# Designing a minibinder for a choloylglycine hydrolase family protein

The target is a choloylglycine hydrolase/NAAA C-terminal domain-containing protein from Lactobacillales.

Target sequence: MCTSIVYSSNNHHYFGRNLDLEISFGEHPVITPRNYEFQYRKLPSKKAKYAMVGMAIVENNYPLYFDAANEEGLGIAGLNFAGPCHYFPKNAEKNNVTPFELISYLLSQYTTVAEVKEALKDVSLVNINFSEKLPLSPLHWLMADKSGESIVVESTLSGLHVYDNPVHVLTNNPEFPGQLRNLANYSNIAPA

Starting binder: MSDEEKLLKILEEILEENKKKFGSSSSGSIHLVRLSPPPTIIIKTKNGETFKYDKEKGLIKYKE

The predicted pose of the binder on its target:
């Protein structure tokens, strides 16, 4: 069970995630420095504008982040999303980003949720495994910035969805609209 | 303890409480980030190690 949240107090905004894996993959804290040149499967390589830090495994000198934040206060966590998750074949009209590249793709270039939302309009999550030993995980993401704004990003059979997250929480399942409905039901049944 | 450390401890407590409410009691890693400038990035591993990102020194062990 994984949870990611945004918490705000006294005009300061915080991002947190719990990564609870049944099996260890050798994940550890990883820094990717400024100017690191990220290689992409379906896009030209690009140098990172910002350093980032997160929990990752490193394979063939490539950081496979489970979560990370960059030095400008943009944070992203990937959470398991089995069932509803769907990734697509290559789409020639989109920037084809693999799910294992998404955190690096965004954190290397952007600092705000507003920038990320604009970038995601042109993104399709492509169904390419990192390797035979490291197949794709079904994921969705919470993303948050220094303003305290957060979004949820989900790739399902109906496409890539970007939702504003007014409740500042994401768990594994169901799809985010269902999570909102469930929270509304709890608020109605057990008000403080 | 600094105001930052107090707020990060509150965030850690919220994450632990949500874990108990919705999931397993097994330990996992926790990533804690102050998004507001200046950003602060802390990772607590499942093995109980705590690391803080420092722009000059990289990841350093964070104590109490």
């Amino acid at each position: 069970m994984c949870t990611s949240i945004v918490y705000s107090s006294n005009n300061h905004h915080y991002f947190g995630r719990n990564l609870d894996l049944e099996i260890s993959f050798g994940e550890h804290p990883v820094i990717t420095p400024r100017n690191y040149e990220f290689q992409y499967r379906k896009l030209p390589s690009k140098k990172a504008k910002y350093a980032m830090v997160g929990m990752a495994i490193v394979e063939n000198n490539y950081p496979l982040y489970f979560d990370a934040a960059n030095e400008e206060g943009l944070g992203i966590a990937g959470l398991n999303f089995a069932g509803p998750c769907h990734y697509f074949p290559k789409n020639a009209e989109k920037n084809n980003v693999t799910p294992f590249e998404l955190i690096s793709y965004l954190l290397s270039q952007y600092t705000t949720v507003a920038e990320v939302k604009e970038a995601l309009k042109d993104v399709s999550l492509v169904n390419i495994n990192f390797s035979e030993k490291l197949p794709l995980s079904p994921l969705h993401w919470l993303m948050a910035d220094k303003s305290g704004e957060s979004i949820v990003v989900e790739s399902t059979l109906s496409g890539l969805h970007v939702y504003d997250n007014p409740v500042h929480v994401l768990t594994n399942n169901p799809e985010f609209p269902g999570q909102l409905r469930n929270l509304a039901n709890y608020s109605n049944i057990a008000p403080a | 303890m600094s105001d930052e450390e107090k707020l990060l401890k509150i965030l850690e407590e919220i994450l632990e409480e949500n874990k108990k409410k919705f999931g397993s009691s097994s330990s996992g890693s926790i990533h804690l980030v102050r998004l507001s400038p200046p950003p602060t990035i802390i990772i607590k591993t499942k093995n109980g190690e705590t690391f803080k990102y420092d722009k000059e020194k990289g990841l350093i062990k964070y104590k109490e």

Every structure and binding outcome here comes from computation rather than experiment.

## Mutant 1

What does p.Ser29Leu + p.Val33Ile + p.Leu35Phe do in the binder's first strand and the following loop?

Result: The mutant is expected to be a weaker binder, so the start remains the working design. All three positions keep their backbone hydrogen bonds, but Leu29 trades target Met55 for Glu27, and Ile33 leaves target Phe15 and Ala69, both of which Phe35 touches. The binder shifts, perhaps to accommodate the combined bulk.

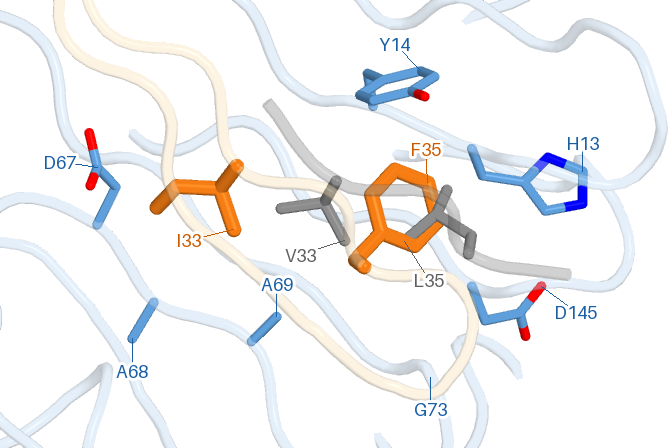
Edits p.Leu35Phe + p.Val33Ile, with old side chains gray, new ones orange and target residues, including His13, Tyr14 and Ala69, blue. Throughout, dashed lines are the polar contacts of just the one model drawn; some don't hold up in repeat predictions, and the text doesn't count them.

## Mutant 2

How does p.Ser24Glu fare in the loop after the binder's helix?

Result: It is expected to help and joins the working design. Ser24 only grazes target Asp20, and Glu24 finds no lasting partner, so local contacts do not explain the gain. Elsewhere, binder Asp3 gains a hydrogen bond to target Ser9.

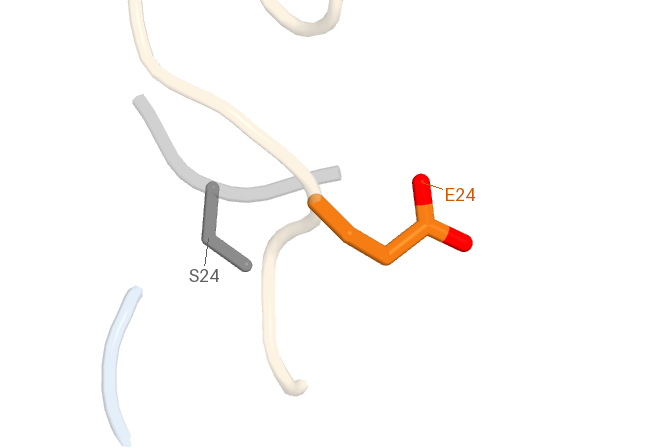
Edit p.Ser24Glu, with the old binder overlaid on the new pose and no target residue near enough to draw.

## Mutant 3

What about p.Ile14Arg + p.Asn18Asp + p.Tyr53Phe, in the helix and third strand?

Result: This mutant comes out far behind in the prediction. Binder Asn18 hydrogen-bonds to target Met1 and Asp20; its replacement loses both bonds and puts a negative charge beside that aspartate. Arg14 and Phe53 keep their positions' partners, making repulsion a plausible but unisolated cause.

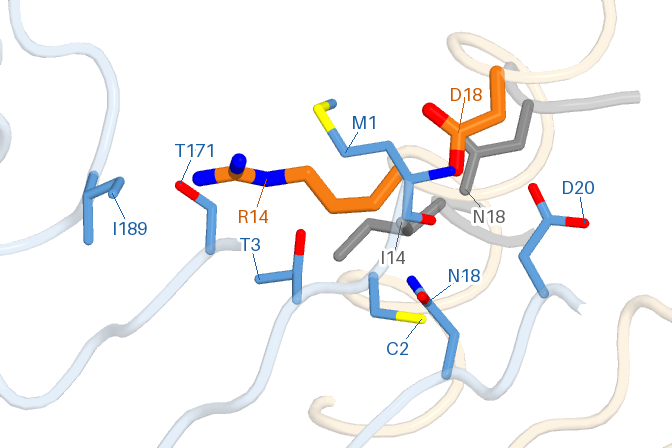
Edits p.Ile14Arg + p.Asn18Asp near target Met1, Thr3 and Asp20.

## Mutant 4

Does p.Arg34Lys, in the first strand, make a difference?

Result: It is expected to reduce affinity sharply. Lysine still rests against target His12 and Tyr14 but loses the hydrogen bond to His12, and binder Ser36 loses its backbone pairing with target His13. Arginine's branched tip seems to supply more than charge.

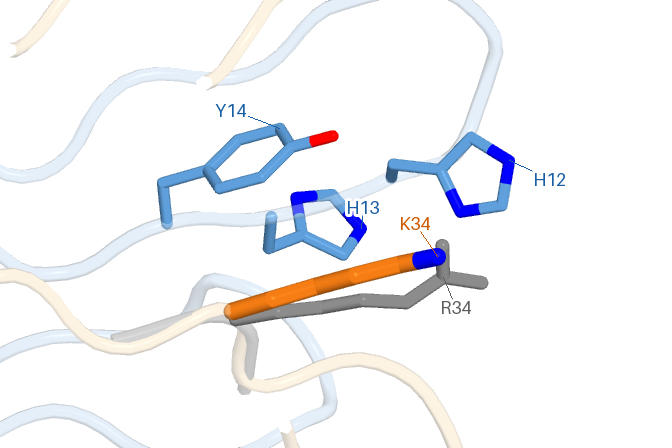
Edit p.Arg34Lys beside target His12, His13 and Tyr14.

## Mutant 5

What follows from p.His31Gln + p.Leu32Arg + p.Ile43Phe, across the first two strands?

Result: The mutant is expected to be a stronger binder and becomes the working design. Gln31 keeps the hydrogen bond to target Asp67 and adds packing against target Arg17 and Met55. The larger Phe43 covers target Pro29, Gly54 and Met55 and also reaches Val53, while Arg32 makes little contact. Fuller packing may explain the gain, though no single edit can be credited.

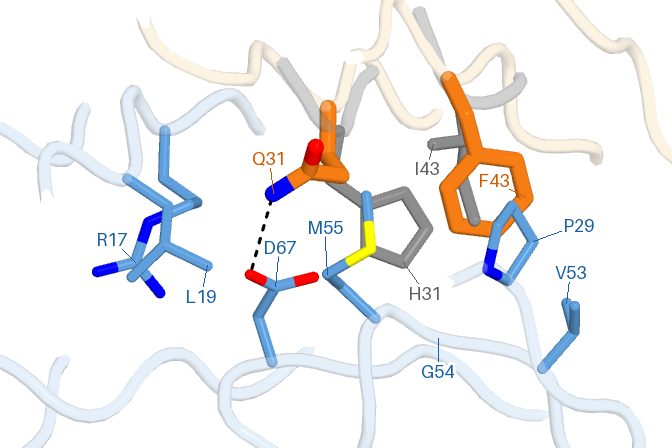
Edits p.His31Gln + p.Ile43Phe among target Arg17, Pro29, Val53, Met55 and Asp67.

## Mutant 6

How does p.Glu4Val + p.Phe22Tyr + p.Leu59Ile play out in the helix and fourth strand?

Result: It is predicted to be severely damaging. Beforehand, binder Glu4 brushes target Tyr14, binder Phe22 meets target Thr171, and binder Leu59 lies against target Pro29 and Ile31. The mutant cannot be placed reliably, leaving the cause unresolved.

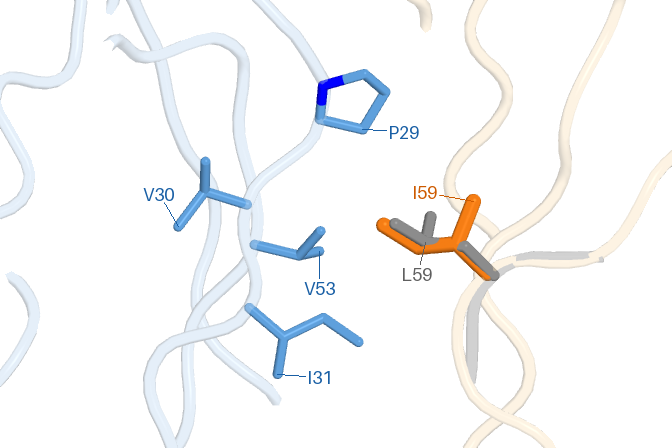
Edit p.Leu59Ile near target Pro29, Ile31 and Val53.

## Mutant 7

What does p.Arg34Lys do in the current working design?

Result: It is expected to hurt. Binder Arg34 now hydrogen-bonds to both target His12 and Tyr14, whereas lysine only lies against them. The backbone pairing of binder Ser36 with target His13 again disappears, suggesting that arginine steadies this stretch.

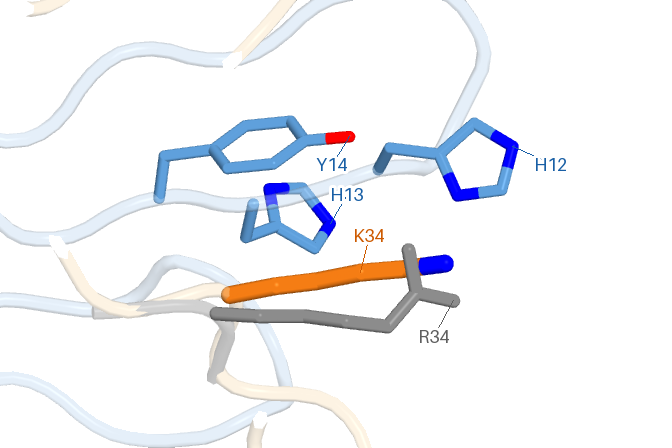
Edit p.Arg34Lys with target His12, His13 and Tyr14.

## Mutant 8

Where does p.Glu24Ser + p.Gln31Leu + p.Phe43Ile, which restores two starting residues, land?

Result: It is predicted to be tolerated, finishing about level, and the working design stays. Binder Ser24 hydrogen-bonds to target Asp20, Leu31 loses the hydrogen bond to target Asp67 but meets Phe15 and Ala68, and Ile43 releases target Val53. Gains and losses may cancel.

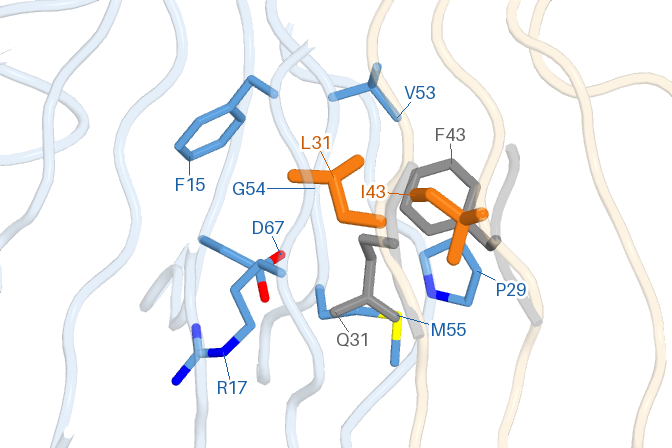
Edits p.Gln31Leu + p.Phe43Ile among target Phe15, Pro29, Val53 and Asp67.

## Mutant 9

What happens when p.Lys46Ser shortens a loop side chain?

Result: Predicted affinity falls steeply. Binder Lys46 hydrogen-bonds to target Ser24, which serine is probably too short to reach. Binder Gln31 also loses its bond to target Asp67 and some packing, so the effect may extend beyond the loop.

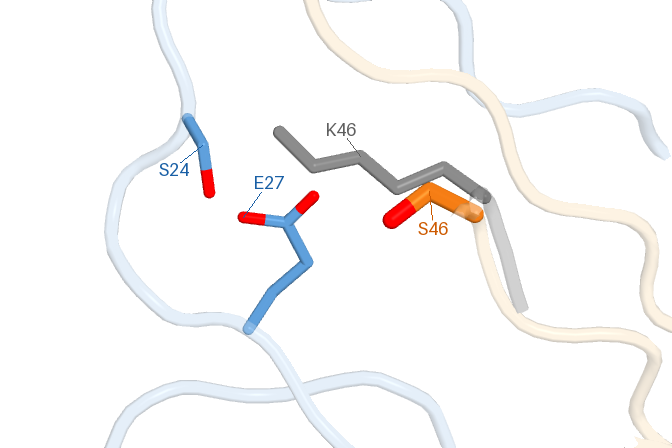
Edit p.Lys46Ser near target Ser24 and Glu27.

## Mutant 10

How do the strands respond to p.Val33Ile + p.Phe43Val + p.Tyr53Leu?

Result: A much weaker binder is expected. Ile33 keeps its position's partners and Leu53 adds target Pro29, but little Val43 nearly leaves the patch that phenylalanine covers. Lost hydrophobic packing is a reasonable suspect, although the edits are not separated.

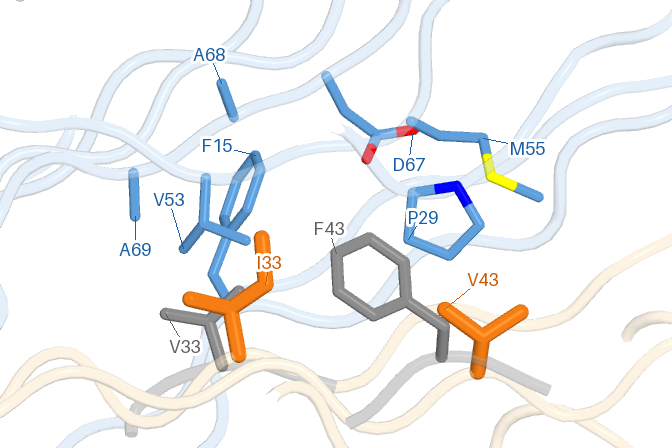
Edits p.Val33Ile + p.Phe43Val with target Phe15, Pro29, Met55 and Ala69.

## Mutant 11

What is the effect of p.Ser29Val in the first strand?

Result: It comes out behind in the prediction. Valine keeps the backbone pairing with target Leu19 and adds contact with target Met55, while binder Lys46 loses its bond to target Ser24. The local contacts do not explain the decline.

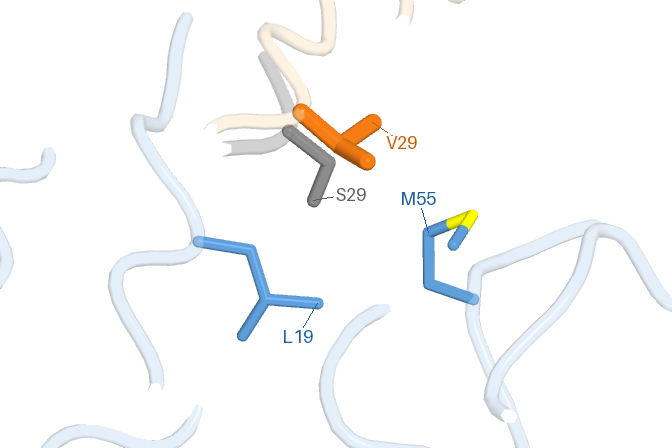
Edit p.Ser29Val beside target Leu19 and Met55.

## Mutant 12

How does p.Ser36Tyr fare in the loop after that strand?

Result: It is expected to hurt considerably. Tyrosine reaches target Asn11 and Lys146 and keeps the backbone pairing with target His13, but lacks serine's additional bond to that backbone. Binder Arg34 also loses its hydrogen bonds, suggesting that the ring disturbs a polar network.

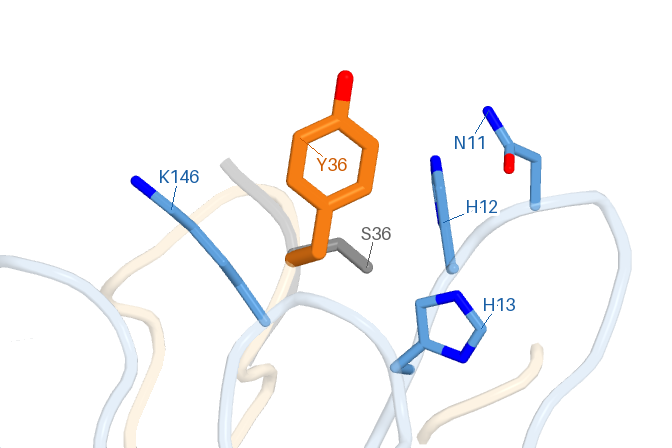
Edit p.Ser36Tyr among target Asn11, His12, His13 and Lys146.

## Mutant 13

What does p.Leu7Phe do in the helix?

Result: It is expected to reduce affinity greatly. Leucine touches target Tyr14, and phenylalanine extends onto target Ile5, Tyr7, Phe15 and Gly16. Yet binder Gln31 loses packing and its bond to target Asp67, so the ring may fit at the strand's expense.

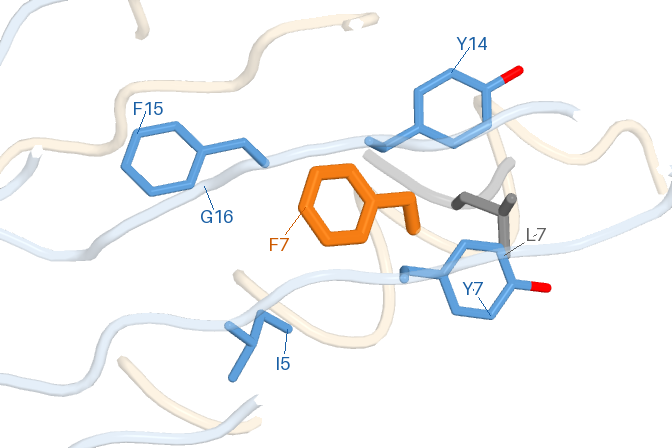
Edit p.Leu7Phe near target Ile5, Tyr7 and Tyr14, with the old binder overlaid on the new pose.

## Mutant 14

What comes of p.Leu35Arg, just past the first strand?

Result: It is predicted to be highly damaging, and no dependable bound model emerges. Binder Leu35 nestles among target His13, Tyr14, Phe15, Gly73, Ala144 and Asp145. A long, charged side chain probably suits this partly hydrophobic pocket poorly.

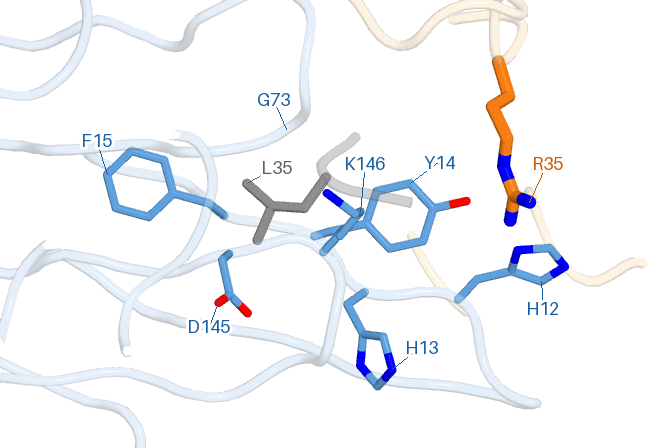
Edit p.Leu35Arg overlaid on the earlier pose, near target His13, Phe15 and Asp145.

## Mutant 15

Does p.Gly28Ser, in the first strand, change anything?

Result: It is expected to enhance affinity and joins the working design. Glycine only skims target Leu19, whereas serine hydrogen-bonds to target Asp20. Binder Ser26 also regains backbone pairing with target Leu21, so the small hydroxyl may help secure this end of the strand.

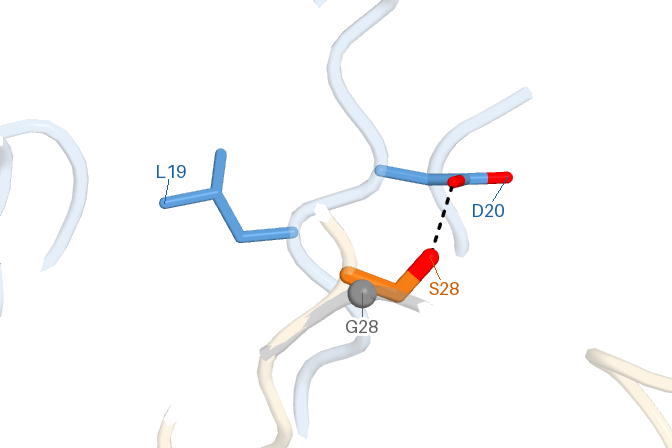
Edit p.Gly28Ser beside target Leu19 and Asp20.

## Mutant 16

What about p.Asn18Glu + p.Leu35Lys + p.Phe43Tyr, spanning helix, loop and second strand?

Result: The mutant falls far behind in the prediction, with no trustworthy placement. The edits alter the contact with target Met1, put charge in binder Leu35's pocket and add a hydroxyl by the target's Pro29 patch. The charge echoes mutant 14, but any of the edits could contribute.

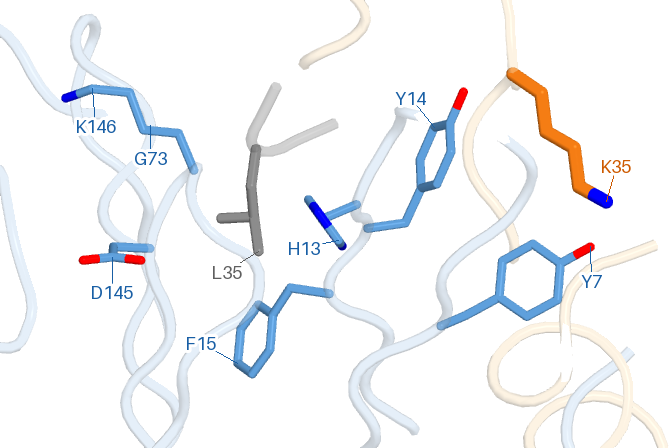
Edit p.Leu35Lys overlaid on the earlier pose, near target His13, Phe15 and Asp145.

## What the predictions favor

The best design carries p.Ser24Glu + p.Gly28Ser + p.His31Gln + p.Leu32Arg + p.Ile43Phe. Its interface is confidently modelled, and it is expected to be a much stronger binder than the start.

Final binder: MSDEEKLLKILEEILEENKKKFGESSSSSIQRVRLSPPPTIIFKTKNGETFKYDKEKGLIKYKE

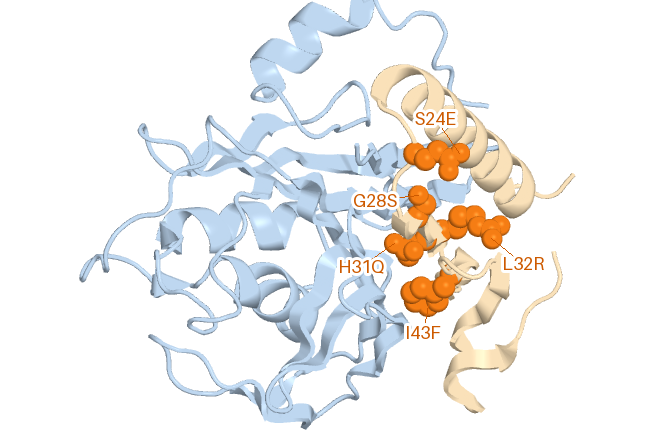
The final complex, with the target pale blue, the binder pale orange and side chains that differ from the start as orange spheres.

The predictions favor a binder whose residues 26 to 36 pair backbone to backbone with target His13, Phe15, Arg17, Leu19 and Leu21. Along that stretch they prefer serine at 28, 29 and 36, hydrogen-bonding arginine at 34 and pocket-filling leucine at 35. Around it, they favor binder Leu7 in the helix, Lys46 reaching target Ser24, and hydrophobic cover over target Pro29, Val53 and Met55. Binder Gln31 and Phe43 serve well, although leucine and isoleucine there are tolerated together with serine at 24.

They disfavor charge at binder position 35, lysine at 34, serine at 46, aromatic rings at 7 or 36 and branched hydrophobic residues at 29. Less certainly, since these edits come only in combinations, they also disfavor an acid at 18 and a small side chain at 43.